The starting design was a 114-residue nanobody (VHH) modelled against an addiction module toxin of the HicA family, which it met with all three CDR loops and one framework residue.

Target sequence: MPVSGKEFCRVLSQNGWYLARVSGSHHIYKHEDLNKIATIPIHGSRDLRYGTYKKLLKDTGLTEDDF

Starting nanobody sequence: QVQLVETGGGLVQPGGSLRLSCTASGFTSKYKFLTWYRQAPGKQRELVAVIVRNVDLTNYTDSVRGRFTISRDNTKNMVYLQMNSLKPEDTAVYYCNVRGHDSWGQGTQVTVSS

This is the structural model for those sequences.
């Protein structure tokens, strides 16, 4: 089930990702070991759109069990 | 308990190949980042390669990119490091670990020398 962008970011931070910058509503995270970025749309407490949520799971290596 | 056993090291000529294996058992699902590190004499331990347990995301330190390949077999709790085109500067003790785990195995010695 999708979570909010804020919740996604909080869990990212627990998994070696750090906030590198903010661009508008987009929070851009980098991973210490993977040398990868992830861009998380933040719209208050609203849940991520399903497609965005699934893409972010795939791009970051997080799974549904992390939430 | 997490258990880490590295094997596959040895002596090889420059340009040669070795495949390292790591048995990595006792990890819960929170341990997502499987890693190989190395430590050369007189140097600090450095990251060599990382693979995410459940998806095909990998990264390599620049000095090994294109020559080393990390892989995994989750059904056997194995992590591998295929090392091709070996150079003398790859000489080190190689360790596997998971991000967030504070204990280390004995490692496996790789020596690249003519």
């Amino acid at each position: 089930m999708p979570v909010s962008g804020k919740e996604f970011c909080r869990v990212l931070s627990q998994n070696g990702w750090y906030l590198a910058r903010v661009s508008g509503s987009h929070h851009i995270y980098k991973h210490e070991d993977l040398n990868k970025i992830a861009t998380i749309p933040i719209h208050g407490s609203r849940d991520l759109r399903y497609g965005t949520y699934k893409k972010l799971l795939k791009d970051t290596g997080l799974t549904e069990d992390d939430f | 308990q997490v258990q880490l056993v590295e094997t596959g090291g040895g002596l090889v000529q420059p340009g040669g190949s070795l495949r390292l294996s790591c048995t990595a058992s006792g990890f819960t699902s929170k341990y997502k980042f499987l890693t190989w590190y190395r430590q050369a004499p007189g140097k600090q331990r450095e990251l060599v390669a990382v693979i995410v347990r459940n998806v095909d995301l990998t990264n390599y330190t620049d000095s090994v990119r294109g020559r080393f390949t990390i892989s995994r077999d989750n059904t056997k709790n194995m992590v591998y490091l295929q090392m091709n085109s070996l150079k003398p500067e790859d000489t080190a003790v190689y360790y596997c670990n998971v991000r967030g785990h504070d204990s280390w195995g004995q490692g496996t010695q790789v020596t690249v020398s003519s």

All structures were predicted, and every binding outcome rested on scoring their interfaces, not on measurement. Residues were numbered sequentially along each chain rather than by an antibody scheme.

The nanobody gathered around the target loop bearing D33 and L34. Binder L47 and V50 lay against target D33, while binder F33, V50, V52 and N59 surrounded target L34, with N59 also hydrogen bonding to the D33 backbone. Binder F33 reached target N15 and H31 as well, and binder L57 touched target T60. Salt bridges joined binder K32 to target D66 and binder R99 to target E32 and D33. Each variant was compared with its parent, the best design at that point.

The first variant combined S29K, V52S, R99Y and H101N, and its predicted affinity was higher. In CDR1, K29 gained a salt bridge to target D65, while in CDR2 the smaller S52 gave up contact with target L34. In CDR3, Y99 exchanged the arginine's salt bridges for packing against target N15 and G16, and position 101 had no stable contact before or after. The new interactions may have outweighed those lost, although no single mutation could be credited. All four were carried forward.

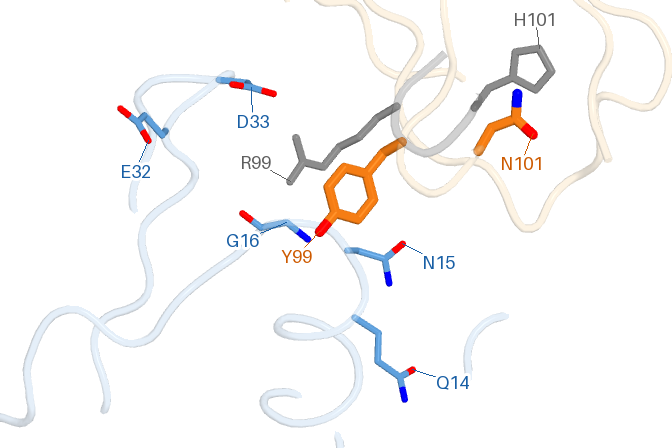
Binder mutations R99Y and H101N near target Q14, N15, G16, E32 and D33, with old side chains in gray, new ones in orange and target residues in blue. In every panel, a dashed line is a polar contact in that particular model; only those that persist from model to model count as bonds in the text.

N59Q with Y99F came out far behind in the prediction. In the parent, N59 hydrogen bonded to the backbone of target D33 and L34, and Y99 rested on target N15 and G16. The variant could not be placed reliably, so its contacts were unknown. Glutamine's extra methylene may have carried the amide past its backbone partners, but loss of the tyrosine hydroxyl could also have mattered.

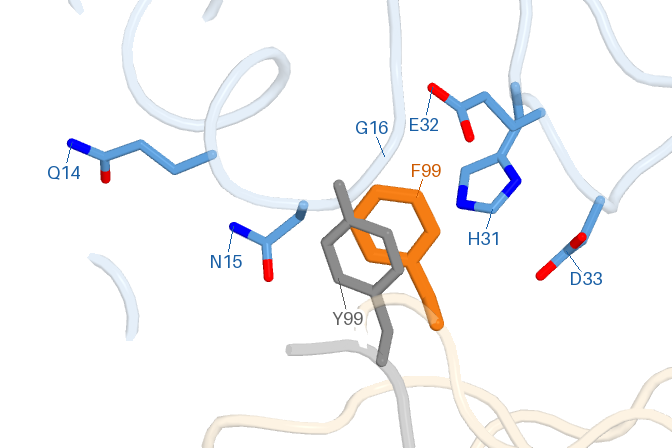
Binder Y99F beside target N15, G16, H31 and D33.

A variant carrying F33Y, V50D, N59D and Y99N was far inferior by the score and had no dependable binding pose. Binder F33, V50 and N59 had all packed around target L34. Two new carboxylates near target D33 would probably repel it and make a poor cover for the neighbouring leucine. The parent was retained.

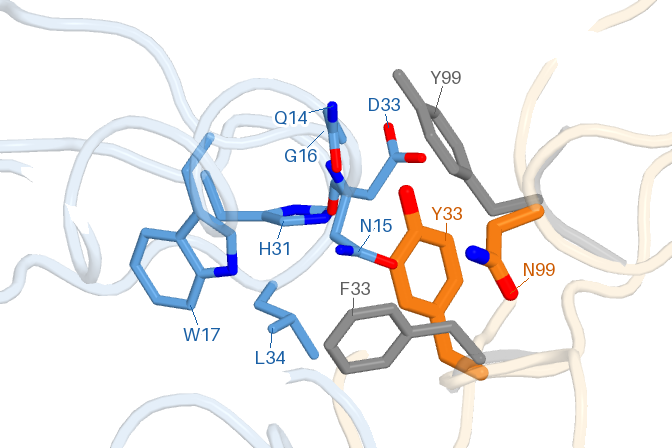
Binder F33Y and Y99N, laid onto the parent's pose, with target N15, G16, H31, D33 and L34.

V50Y alone was expected to reduce affinity sharply. The compact CDR2 valine had fitted against target D33 and L34, whereas the tyrosine variant yielded no convincing complex. This suggested that the centre of the interface had too little room for an aromatic ring at this position.

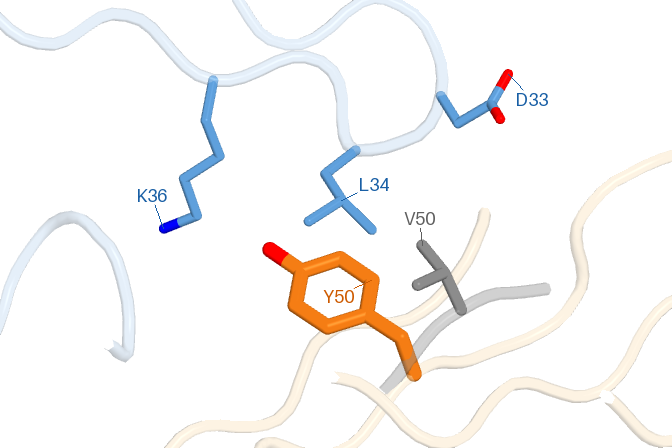
Binder V50Y next to target D33, L34 and K36.

With L57V, predicted affinity was much lower. The parent's CDR2 leucine spanned target L34, K36 and T60, and shortening it left the nanobody's placement uncertain. Valine is also hydrophobic but has one carbon fewer, so it may have lacked the reach to bridge these residues.

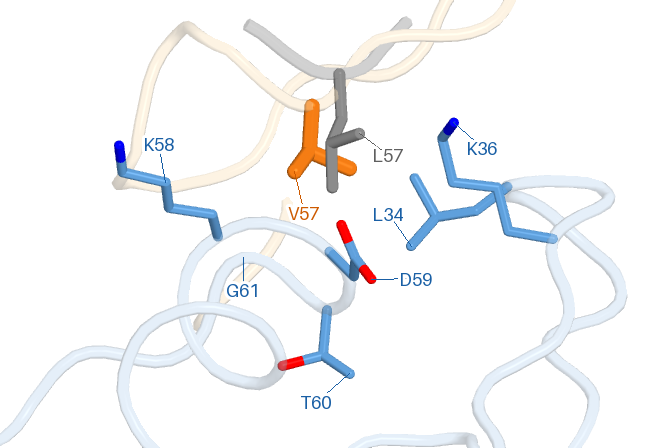
Binder L57V among target L34, K36, T60 and G61.

V50P was inferior to the parent by the score. Proline still packed against target D33 and L34, as valine had, but binder N59 lost its hydrogen bond to the D33 backbone. Proline restricts the main chain and lacks an amide hydrogen, so it may have shifted the local geometry enough to disturb that bond. Valine was kept.

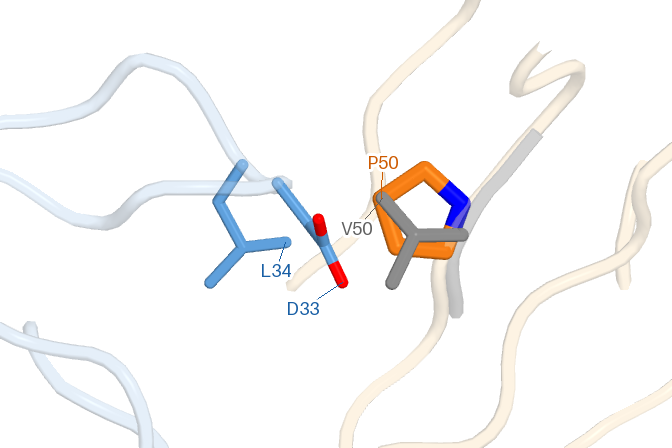
Binder V50P with target D33 and L34.

Pairing F33L with L57R put the design far behind in the prediction, without a trustworthy pose. Binder F33 had contacted target H31 and L34, and binder L57 had contacted target L34, K36 and T60. Leucine removed a flat aromatic surface from CDR1, and arginine introduced a positive charge near target K36. Either change could have been responsible.

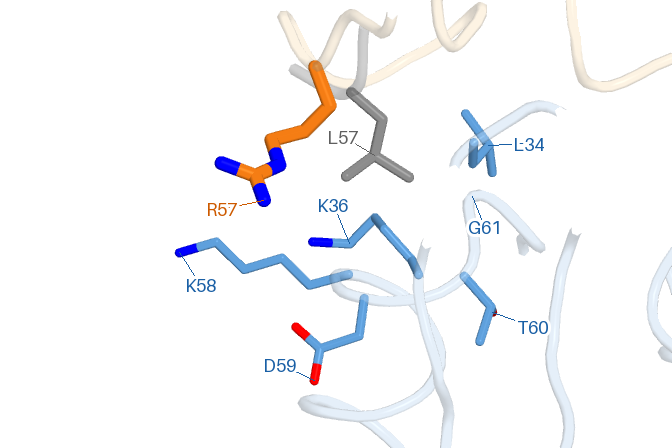
Binder L57R, superimposed on the parent's pose, near target L34, K36, T60 and G61.

The combination of F33Y, V50F, N59T and Y99D had much lower predicted affinity, and no reliable contacts could be assigned. It altered three binder residues around target L34 and removed the ring lying on target N15 and G16. Crowding by F50 would agree with the V50Y result, although this variant did not isolate that effect.

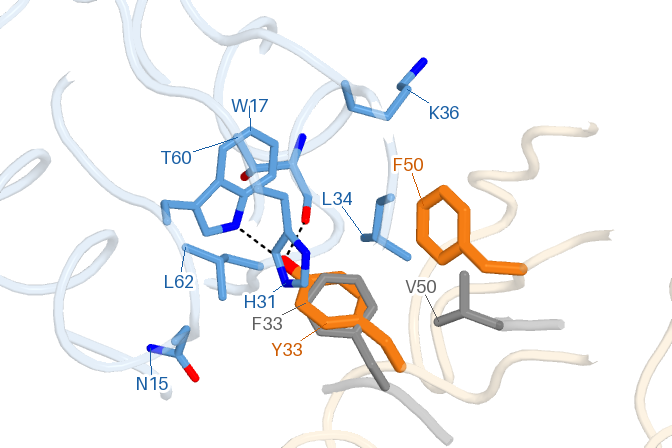
Binder F33Y and V50F amid target N15, H31, L34, K36 and T60.

L57E proved far inferior by the score. The leucine's packing against target L34, K36 and T60 gave way to an unresolved binding mode. Glutamate might in principle have paired with target K36, but the result suggested that nonpolar bulk suited this spot better than a complementary charge.

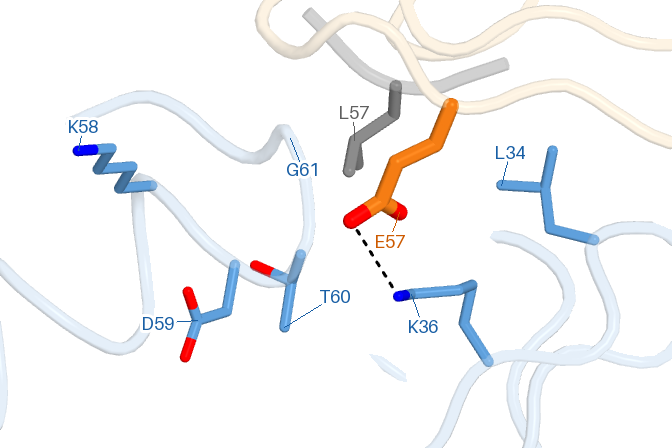
Binder L57E alongside target L34, K36, D59 and T60.

Together, K32P, F33W, V55P and N59S were expected to reduce affinity greatly. In the parent, K32 formed a salt bridge with target D66, F33 lay on target H31 and L34, V55 touched target G61, and N59 held the backbone of target D33 and L34. No credible pose emerged for the variant. Two prolines could have reshaped the loops, while the larger ring and shorter polar side chain could have spoiled the fit around target L34. The first variant remained the parent.

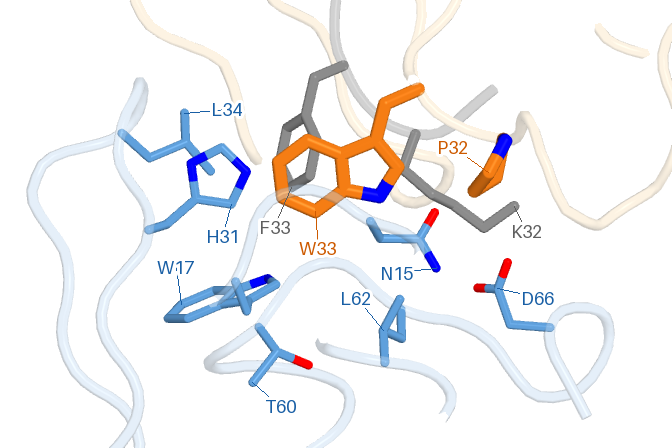
Binder F33W and K32P near target H31, L34, L62 and D66.

V55G with L57I came out ahead in the prediction. G55 gave up the valine's contact with target G61, but I57 reached that residue while keeping target L34, K36 and T60. Elsewhere, binder F33 gained packing against target N15 and G61, and binder S52 also met G61, although binder K32 lost its salt bridge to target D66. Isoleucine preserved leucine's size and hydrophobicity, and a flexible glycine may have let CDR2 settle differently. The two effects were not separated, and both mutations entered the new parent.

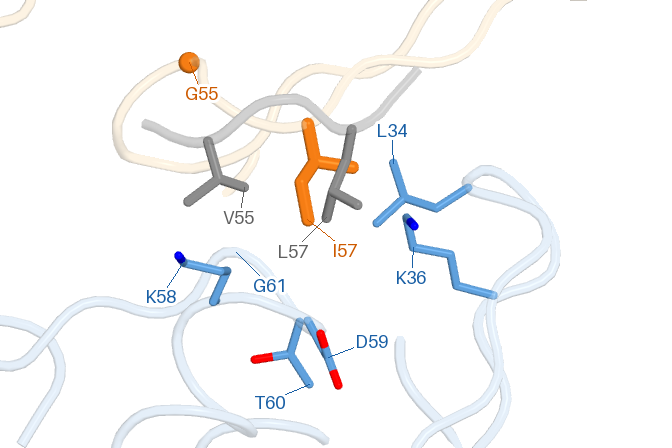
Binder L57I and V55G beside target L34, K36, T60 and G61.

Predicted affinity was far lower for Y99R with N101Y. In this parent, Y99 lay across target N15, G16, H31 and D33 and hydrogen bonded to D33, while binder N101 made no lasting contact. The variant could not be positioned with confidence. Loss of the broad tyrosine contact was a plausible cause, although added bulk at position 101 may have contributed.

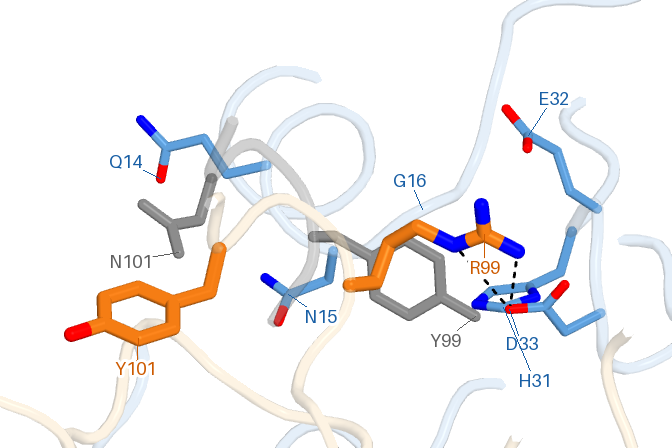
Binder Y99R and N101Y with target N15, G16, H31, E32 and D33.

On its own, Y99L fell far behind the parent in the prediction and gave no well-defined complex. Leucine could not supply the tyrosine's side-chain hydrogen bond to target D33 or its flat face against target N15, G16 and H31. Hydrophobicity alone therefore appeared insufficient here, though the roles of the ring and hydroxyl remained unseparated.

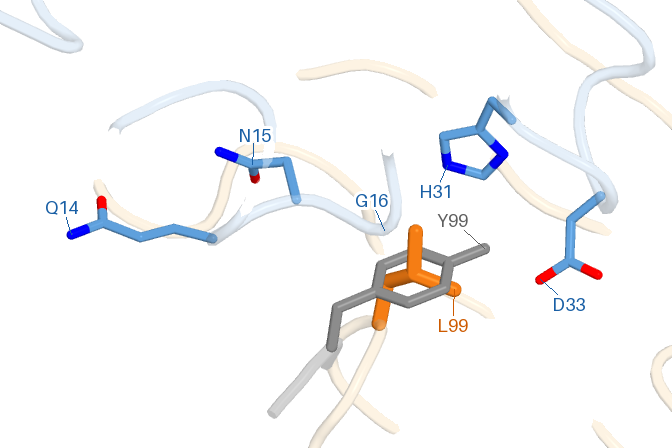
Binder Y99L, overlaid on the parent's pose, near target N15, G16, H31 and D33.

The single mutation K32N was expected to enhance affinity greatly. The CDR1 lysine, having lost its salt bridge, only grazed target N15. Asparagine hydrogen bonded to the backbone of target G61 and to target D66, against which it also packed. Binder R53 gained a hydrogen bond to target T63, while binder S52 lost its packing against target G61. A short amide apparently matched these polar groups better than a long, flexible cation did, and this variant became the parent.

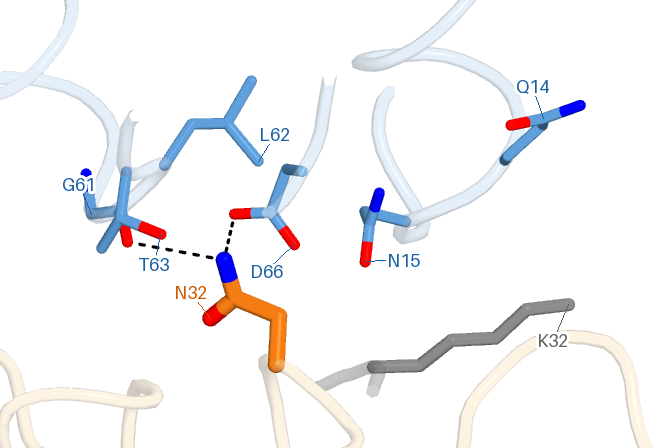
Binder K32N among target N15, G61, L62, T63 and D66.

By the score, S52N with Y99R was far inferior. Binder S52 had only brushed target G61, whereas N52 packed against it and hydrogen bonded to its backbone. R99 kept contact with target G16 and formed a salt bridge with target D33, but lacked the tyrosine's packing against target N15, H31 and D33. The new polar contacts seemingly did not compensate for that loss, although a cost from N52 could not be excluded.

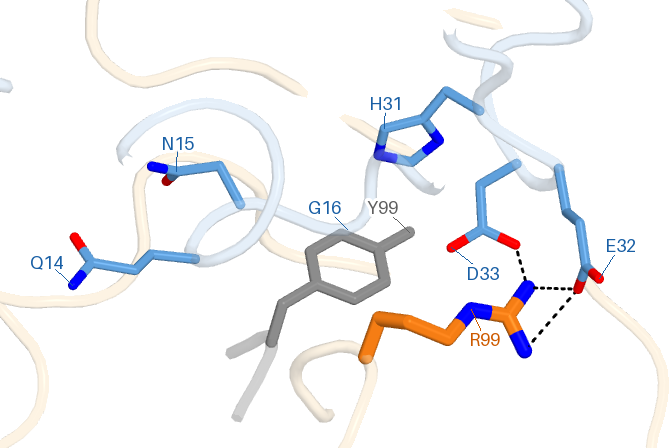
Binder Y99R next to target N15, G16, H31 and D33.

F33Q with N59F gave much lower predicted affinity and left the binding orientation undetermined. Binder F33 had packed against target N15, L34 and G61, while binder N59 had touched target L34 and bonded to the backbone of target D33. The pair put a polar group at a packing site and a nonpolar ring at a hydrogen-bonding site, and either mismatch may have been costly.

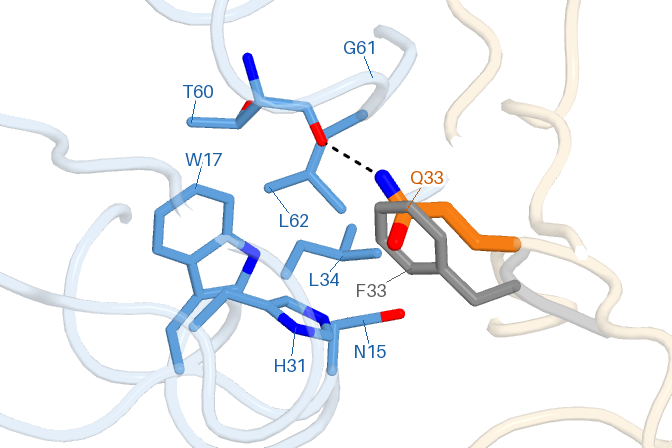
Binder F33Q surrounded by target N15, W17, H31, L34 and G61.

The best design overall was the K32N variant, which carried S29K, K32N, V52S, V55G, L57I, R99Y and H101N relative to the start. It was far superior to the starting design by the score, and its interface was predicted with moderate confidence.

Final nanobody sequence: QVQLVETGGGLVQPGGSLRLSCTASGFTKKYNFLTWYRQAPGKQRELVAVISRNGDITNYTDSVRGRFTISRDNTKNMVYLQMNSLKPEDTAVYYCNVYGNDSWGQGTQVTVSS

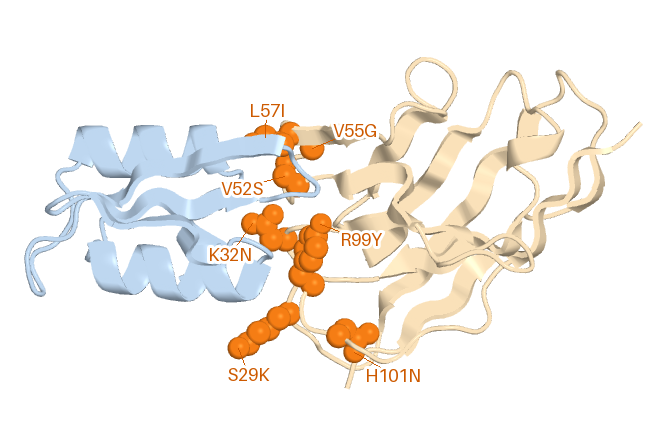
The whole final complex, with the target in pale blue, the binder in pale orange and side chains that differ from the start as orange spheres.

Overall, the predictions favored a binder that enclosed target D33 and L34 and extended to the surfaces near target N15 and G61. On the binder, the central contacts came from a phenylalanine at 33, the framework leucine at 47, a compact valine at 50 and an asparagine at 59 that bonded to the target backbone. The evidence for F33 and N59 came only from combined mutations, and L47 was never varied. Around this centre, the preferred binder residues were an aliphatic side chain of leucine or isoleucine size at 57, with isoleucine tested only alongside G55, and a tyrosine at 99 offering both a ring and a hydrogen bond. A short amide at binder position 32 suited target G61 and D66, while binder R53 hydrogen bonded to target T63 and formed a salt bridge with target D66. The predictions disfavored aromatic bulk or proline at binder position 50, a shorter or charged side chain at 57, and replacement of Y99, even where the substitute made a salt bridge.